# Mutating a minibinder against UPF0201 protein KBH31_01360

The starting design is a helical minibinder of 89 residues, set against the loops and helices of UPF0201 protein KBH31_01360 from Methanomassiliicoccales. All structures and binding effects described here are computed, and none has been measured.

Target sequence: MIVTAKARVFPTEDGEKVRRALLNIFPTAETAYDGDALVATARDLDRFREVLRNHRILDSARAVLLRGLSEDGLRFQLNKQAAFVGKVSFVEGGAPLGAIEVLVADDALEALIDDVAPRTVDGEVP

Starting binder: SRFEAGEKELNKLKTDEQKLDFFATVLKLGEPKTARQILQKYIDKMSDDFILRFVDRVGPEQYEELERVIGKNNERLQEAIRIGEERRQ

The predicted pose of the binder on its target:
Amino acid sequence: MIVTAKARVFPTEDGEKVRRALLNIFPTAETAYDGDALVATARDLDRFREVLRNHRILDSARAVLLRGLSEDGLRFQLNKQAAFVGKVSFVEGGAPLGAIEVLVADDALEALIDDVAPRTVDGEVP
Amino acid sequence: SRFEAGEKELNKLKTDEQKLDFFATVLKLGEPKTARQILQKYIDKMSDDFILRFVDRVGPEQYEELERVIGKNNERLQEAIRIGEERRQ
């Protein structure tokens, strides 16, 4: 599994705060600039999985992740300001100052989605 | 300038939801001087309803930063914070 999370750093933004937003969700990532963007590369989704489970958003998160499946991997977007405070909020259609664009490459993406955002029964993971 | 770049991005936005997200991002992720310049200029151009939605979007963990940036003596901001706190309790 390789996780790549990329976020543009706009002229109005503090680059270290954008880096903190990335590391709050992907704490094992290595970060580097690629032009005006920060790129975080990790080999796990452990914190992302934990945050999803701490909220009542597993069913909506699962729907977003399933929509992000393609031959190129699993793609989705996260809100930068939510990430800065350690929360996960999905973005569709972009954001005024950009989003965190995530790409997950793995051999078994459907199983990964089942692990990260399992189906719930009455708000609980069976 | 960073401030002028910010105004260019703001001027592209069409909906209140986009503007709320912009201002919340400026407060949370902004370079401190630029965030202050933008928020101080635009707080008095916001409607009372917009300020309430902005304070709610920002959340209580950022109220001290919001007051530092805009000023503790801004009556419209203080009223919006008070209303937001009442709704959370």

On the binder's first helix, Arg2 and Ala5 rest on target Pro11, while Glu9 reaches target Phe10 and Leu97. Binder Leu13, Phe22 and Thr25 gather around the target's Pro96–Leu97 loop. On the second helix, binder Asp21 hydrogen-bonds to target Asn79 and Gln81, and binder Leu29 lies among target Lys17, Lys80 and Phe84. The binder backbone at Leu29, Gly30 and Glu31 hydrogen-bonds to target Asp14, Lys17 and Thr12, respectively.

Each step mutates the reference, meaning the best binder so far, and is compared with it.

## Step 1: Asp21Asn and Ile38Met

Asp21Asn together with Ile38Met is expected to hurt, so the starting design remains the reference. Asn21 still hydrogen-bonds to target Gln81 and touches target Pro96, but loses the bond to target Asn79. On helix 3, Ile38 only grazes target Thr12, and Met38 makes no lasting contact. Trading an acceptor oxygen for an amide NH2 may spoil the Asn79 pairing, though the two mutations cannot be separated.

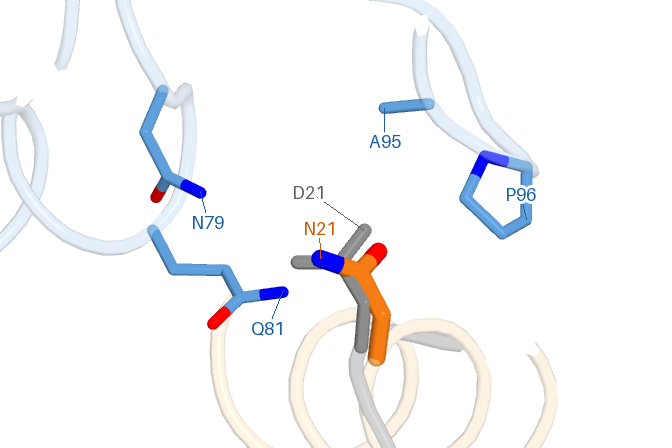
Asp21Asn, with the old side chain in gray, the new one in orange, and target Asn79, Gln81, Ala95 and Pro96 in blue. Dashes in these pictures mark polar contacts in a single prediction; a bond that most other predictions lack is treated as absent in the text.

## Step 2: Leu20Ile

Leu20Ile is predicted to be tolerated, with no clear gain, and is not kept. Neither side chain at this helix 2 position holds a contact with the target, which probably explains why exchanging such similar hydrophobic residues matters little.

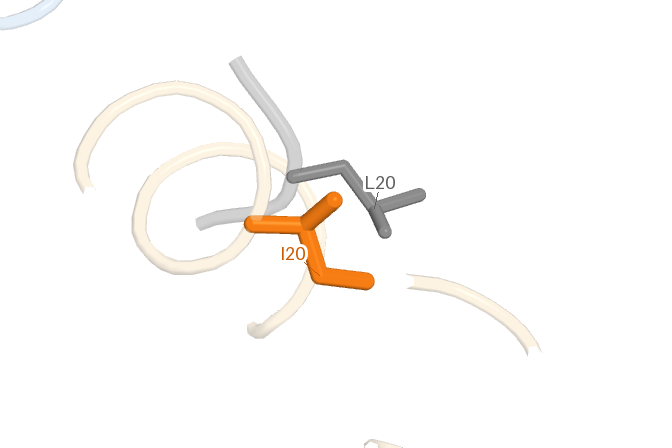
Leu20Ile, with no target residue near enough to be drawn.

## Step 3: Glu9Thr and Asn73Asp

The combination of Glu9Thr and Asn73Asp is predicted to be advantageous and becomes the reference. Thr9 stays on target Leu97 and lets go of target Phe10, while binder loop position 73 has no stable contact before or after. Helix 2 also engages target Gln81 more fully: binder Ala24 and Thr25 now touch it, and binder Lys28 adds a hydrogen bond. A short, neutral side chain may suit the nonpolar patch better than glutamate, but either mutation could be responsible.

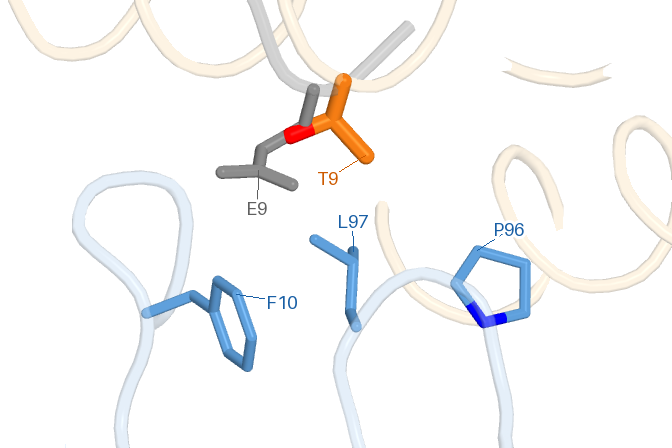
Glu9Thr beside target Phe10, Pro96 and Leu97.

## Step 4: Asp21Lys and Phe22Ile

Pairing Asp21Lys with Phe22Ile is expected to hurt badly, and both are dropped. In the reference, Asp21 bonds to target Asn79 and Gln81, and Phe22 covers target Pro96 and Leu97. The variant cannot be placed reliably on the target. Lysine's side chain cannot accept hydrogen bonds as aspartate's does, and isoleucine lacks the broad aromatic face, so either change might undo the fit.

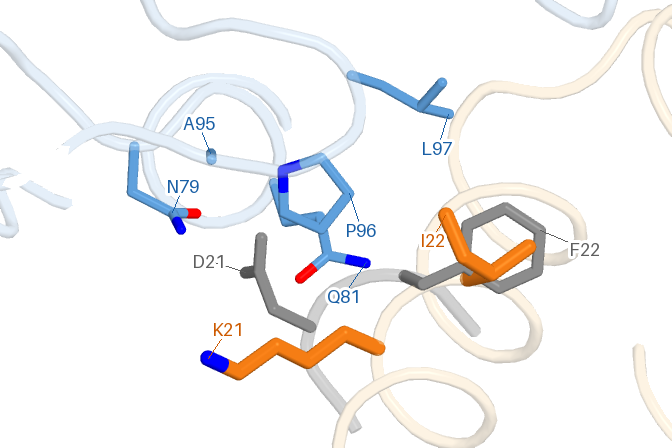
Asp21Lys and Phe22Ile with target Asn79, Gln81, Ala95, Pro96 and Leu97.

## Step 5: Gln62Asn

Gln62Asn is predicted to be damaging, leaving the reference unchanged. From a binder loop, Gln62 leans on target Val85, whereas Asn62 has no steady partner. The amide is the same but the chain is one methylene shorter, which suggests that reach matters. Binder Ala24 also loses its contact with target Gln81, and binder Lys28 its hydrogen bond there.

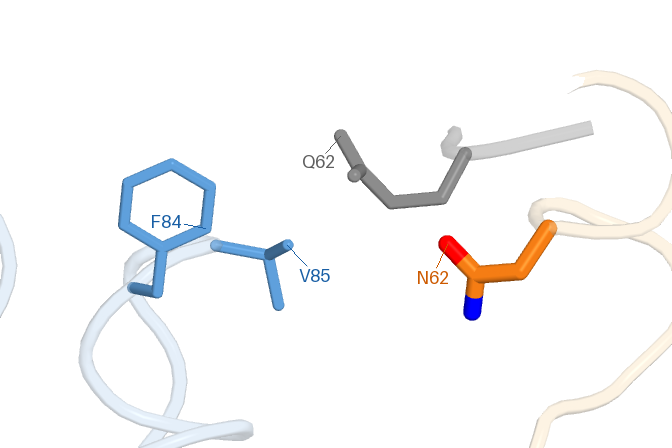
Gln62Asn near target Phe84 and Val85.

## Step 6: Glu61Asp

In the same loop, Glu61Asp is expected to hurt and is set aside. Glu61 forms a salt bridge with target Lys87, which Asp61 does not maintain. The charge is unchanged, so the likely problem is that the shorter side chain holds its carboxylate too far from the lysine.

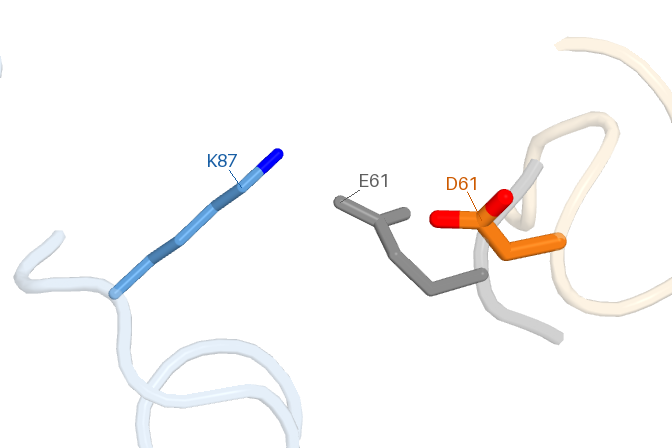
Glu61Asp and target Lys87.

## Step 7: Arg2Glu and Glu61Ile

Together, Arg2Glu and Glu61Ile are predicted to be severely damaging, and the reference stands. Glu2 still touches target Pro11 but cannot donate the hydrogen bond that arginine makes to its backbone in the reference. Uncharged Ile61 gives up the salt bridge to target Lys87. Losing both polar links could explain the large drop, though each one's share is unknown.

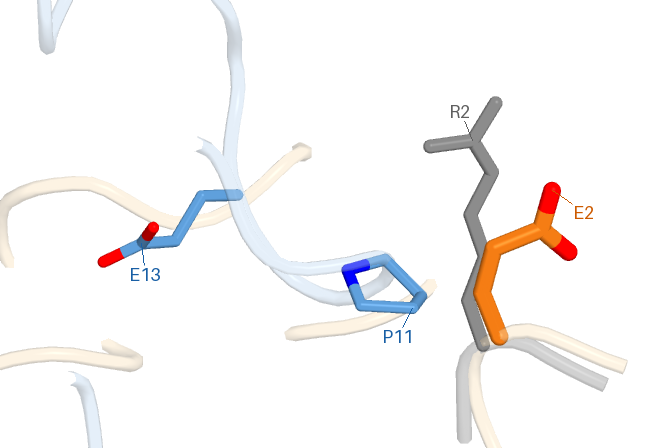
Arg2Glu beside target Pro11 and Glu13.

## Step 8: Leu29Asp and Thr34His

Leu29Asp with Thr34His is expected to hurt greatly and is not carried forward. Leu29 normally nestles against target Lys17, Lys80 and Phe84, while Thr34 on helix 3 rests on target Thr12. No dependable binding arrangement emerges for the variant. Burying a carboxylate may be costly even near lysines, and histidine may be too bulky for its site.

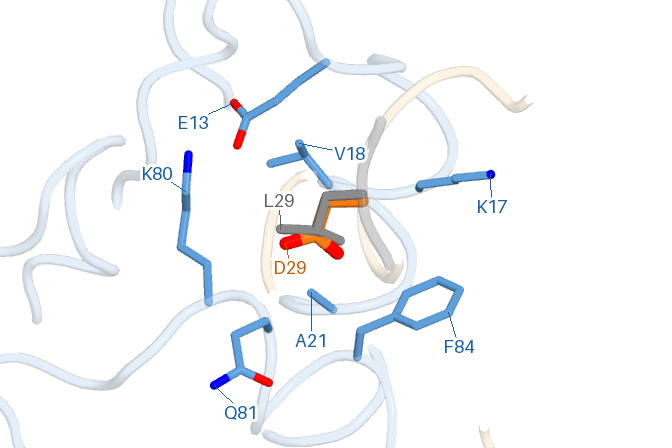
Leu29Asp, laid onto the earlier design's pose, among target residues including Lys17, Val18, Ala21, Lys80 and Phe84.

## Step 9: Leu29Lys

On its own, Leu29Lys is predicted to be severely damaging, so leucine stays. Again the model finds no convincing placement, and here a single mutation is enough. The ring of target Phe84 and the hydrocarbon stems of target Lys17 and Lys80 appear to form a hydrophobic pocket. Such a site would disfavor either charge, which also fits step 8.

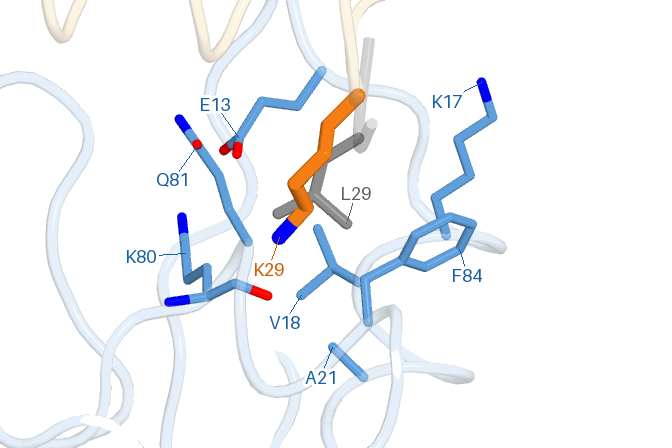
Leu29Lys among target residues including Lys17, Val18, Ala21, Lys80 and Phe84.

## Step 10: Thr9Ile

Thr9Ile is expected to hurt, and threonine is retained. Isoleucine keeps the contact with target Leu97 and regains target Phe10. Meanwhile binder Ala24 and Thr25 come off target Gln81, and binder Lys28 comes off target Val85. Extra bulk on helix 1 may shift how helix 2 sits, so a local gain in contact can cost more elsewhere.

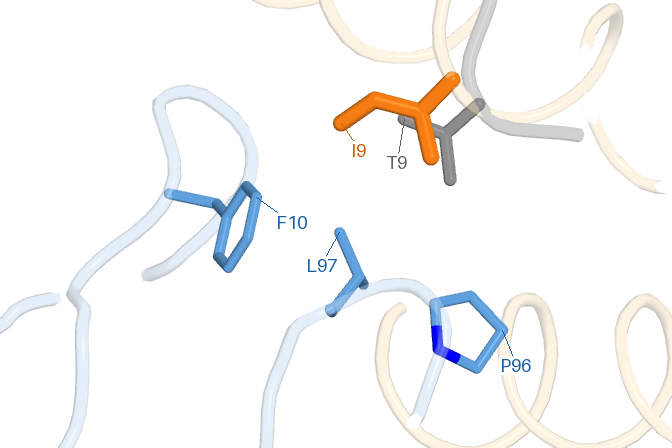
Thr9Ile beside target Phe10, Pro96 and Leu97.

## Step 11: Leu13Met

The loop mutation Leu13Met is predicted to be highly damaging and is discarded. Both side chains touch target Pro96, so the contacts do not explain the result. Branched leucine might hold the loop in shape better than flexible methionine.

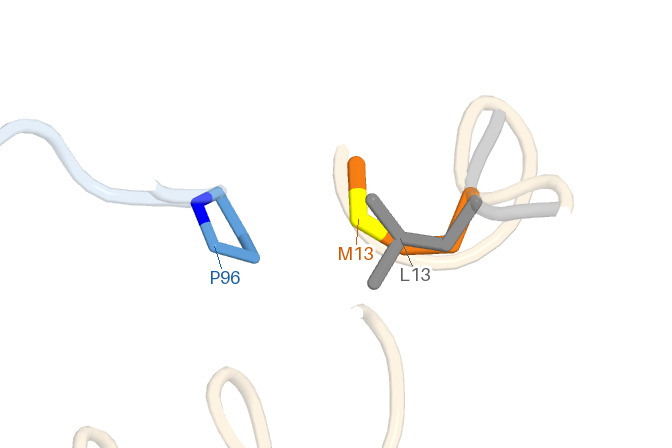
Leu13Met next to target Pro96.

## Step 12: Ala24Gln and Thr34Asp

Combining Ala24Gln and Thr34Asp is expected to hurt badly, and neither is kept. In the reference, Ala24 sits against target Gln81 and Thr34 against target Thr12, but the variant has no trustworthy docked structure. Glutamine may crowd the first site, or aspartate may bring an unwelcome charge to the second. As in step 8, the effect of changing Thr34 is not isolated.

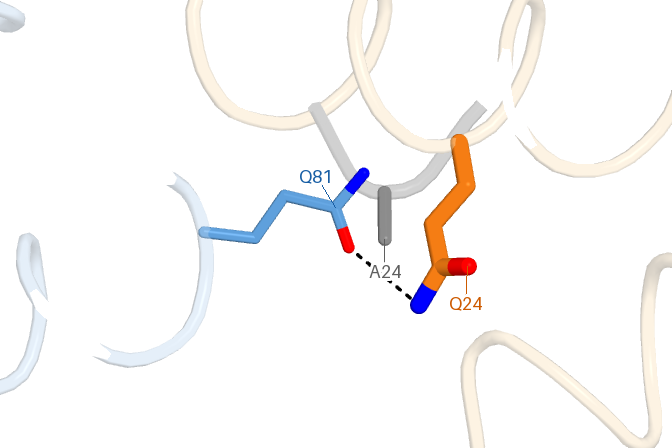
Ala24Gln next to target Gln81.

## Step 13: Val26Ser and Lys28Glu

Val26Ser plus Lys28Glu, both on helix 2, is predicted to be strongly damaging, so the reference holds. Position 26 only brushes target Leu97 either way. Glu28 keeps a hydrogen bond to target Gln81 and contact with target Phe84, and adds a backbone bond to target Lys17, but leaves target Val85. The contacts give no clear cause for so large a drop. Serine might weaken the binder's own helix, or the reversed charge might be unfavorable.

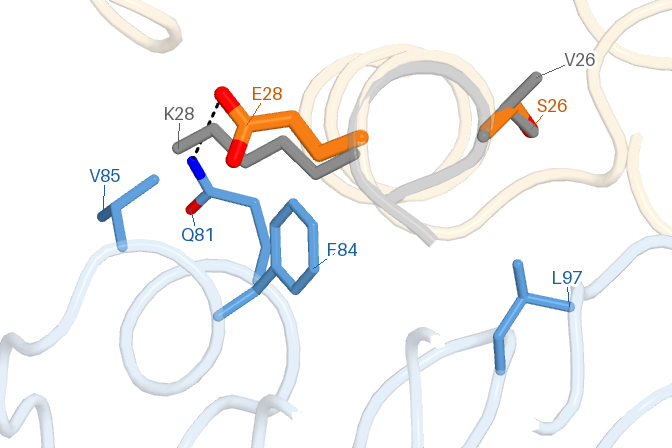
Lys28Glu and Val26Ser with target Gln81, Phe84, Val85 and Leu97.

## Step 14: Lys28Ala

Lys28Ala is expected to help, and this variant becomes the reference. Alanine still touches target Gln81 and Phe84, without lysine's hydrogen bond to the former or its contact with target Val85. Binder Glu61 now touches that valine, while binder Asp21 and Thr25 lose their links to target Gln81 and binder Thr9 leaves target Leu97.

The gain therefore comes despite lost contacts. Plausibly, alanine stabilizes the helix and fits this surface without the cost of confining a long, charged side chain, a cost that glutamate would also pay.

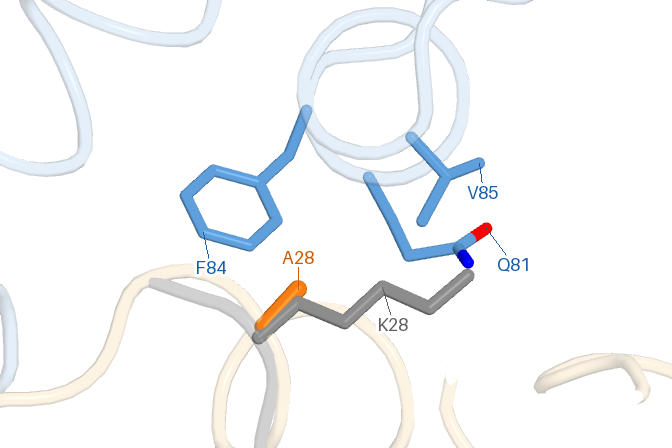
Lys28Ala beside target Gln81, Phe84 and Val85.

## Step 15: Gln18Arg

On helix 2, Gln18Arg is predicted to be tolerated but no better, so glutamine stays. Arginine lies against target Pro96, which glutamine only skims. Any benefit may be offset by restraining a more flexible side chain.

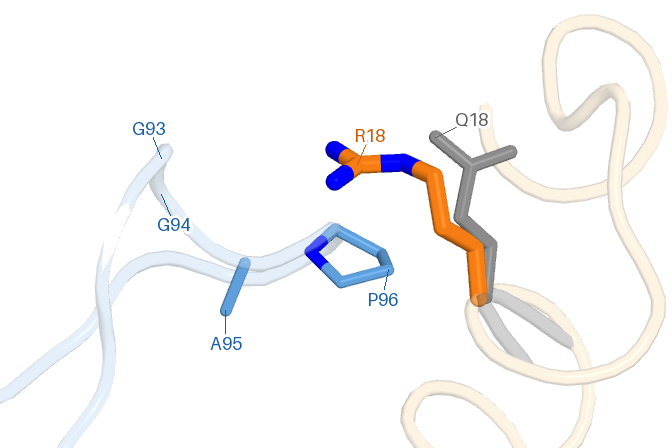
Gln18Arg near target Gly93, Gly94, Ala95 and Pro96.

## Step 16: Glu65Tyr

Glu65Tyr, on helix 5, is expected to neither help nor hurt and is not adopted. Glu65 hardly reaches target Lys17, whereas Tyr65 hydrogen-bonds to it, as does the backbone of binder Ala28. These bonds may simply replace ones made with water.

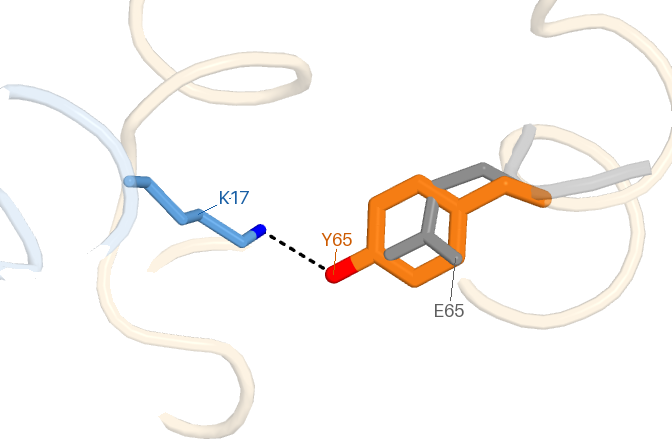
Glu65Tyr and target Lys17.

## The resulting design

The best design is the one from step 14, carrying Glu9Thr, Lys28Ala and Asn73Asp. It is predicted to be far better than the start, and its interface is modelled with confidence.

Final binder: SRFEAGEKTLNKLKTDEQKLDFFATVLALGEPKTARQILQKYIDKMSDDFILRFVDRVGPEQYEELERVIGKDNERLQEAIRIGEERRQ

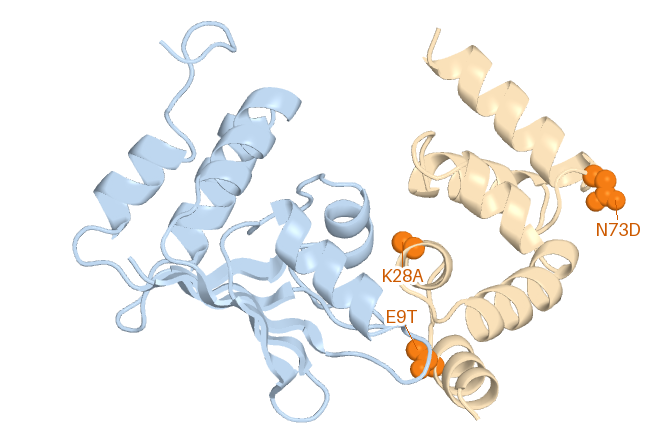
The final complex, with the target in pale blue, the binder in pale orange, and the side chains that differ from the start as orange spheres.

## What this target wants from a binder

The predictions favor a hydrophobic leucine at binder position 29, set among target Lys17, Lys80 and Phe84, with backbone hydrogen bonds from binder residues 29–31 alongside. They also favor leucine at position 13 against target Pro96, where even methionine fares much worse. Binder Glu61 and Gln62 seem to need their full length to reach target Lys87 and Val85.

Small side chains are preferred at two binder positions: alanine over lysine at 28, and threonine over isoleucine at 9. Evidence from paired mutations, which is less certain, supports keeping binder Arg2 at target Pro11, the acceptor Asp21 at target Asn79, aromatic Phe22 on target Pro96 and Leu97, and the binder's compact Ala24, Val26 and Thr34.

The main things the predictions advise against are a charge at position 29, a shorter side chain at 61 or 62, and added bulk at 9. Extra contacts from binder positions 18 and 65 bring no predicted gain.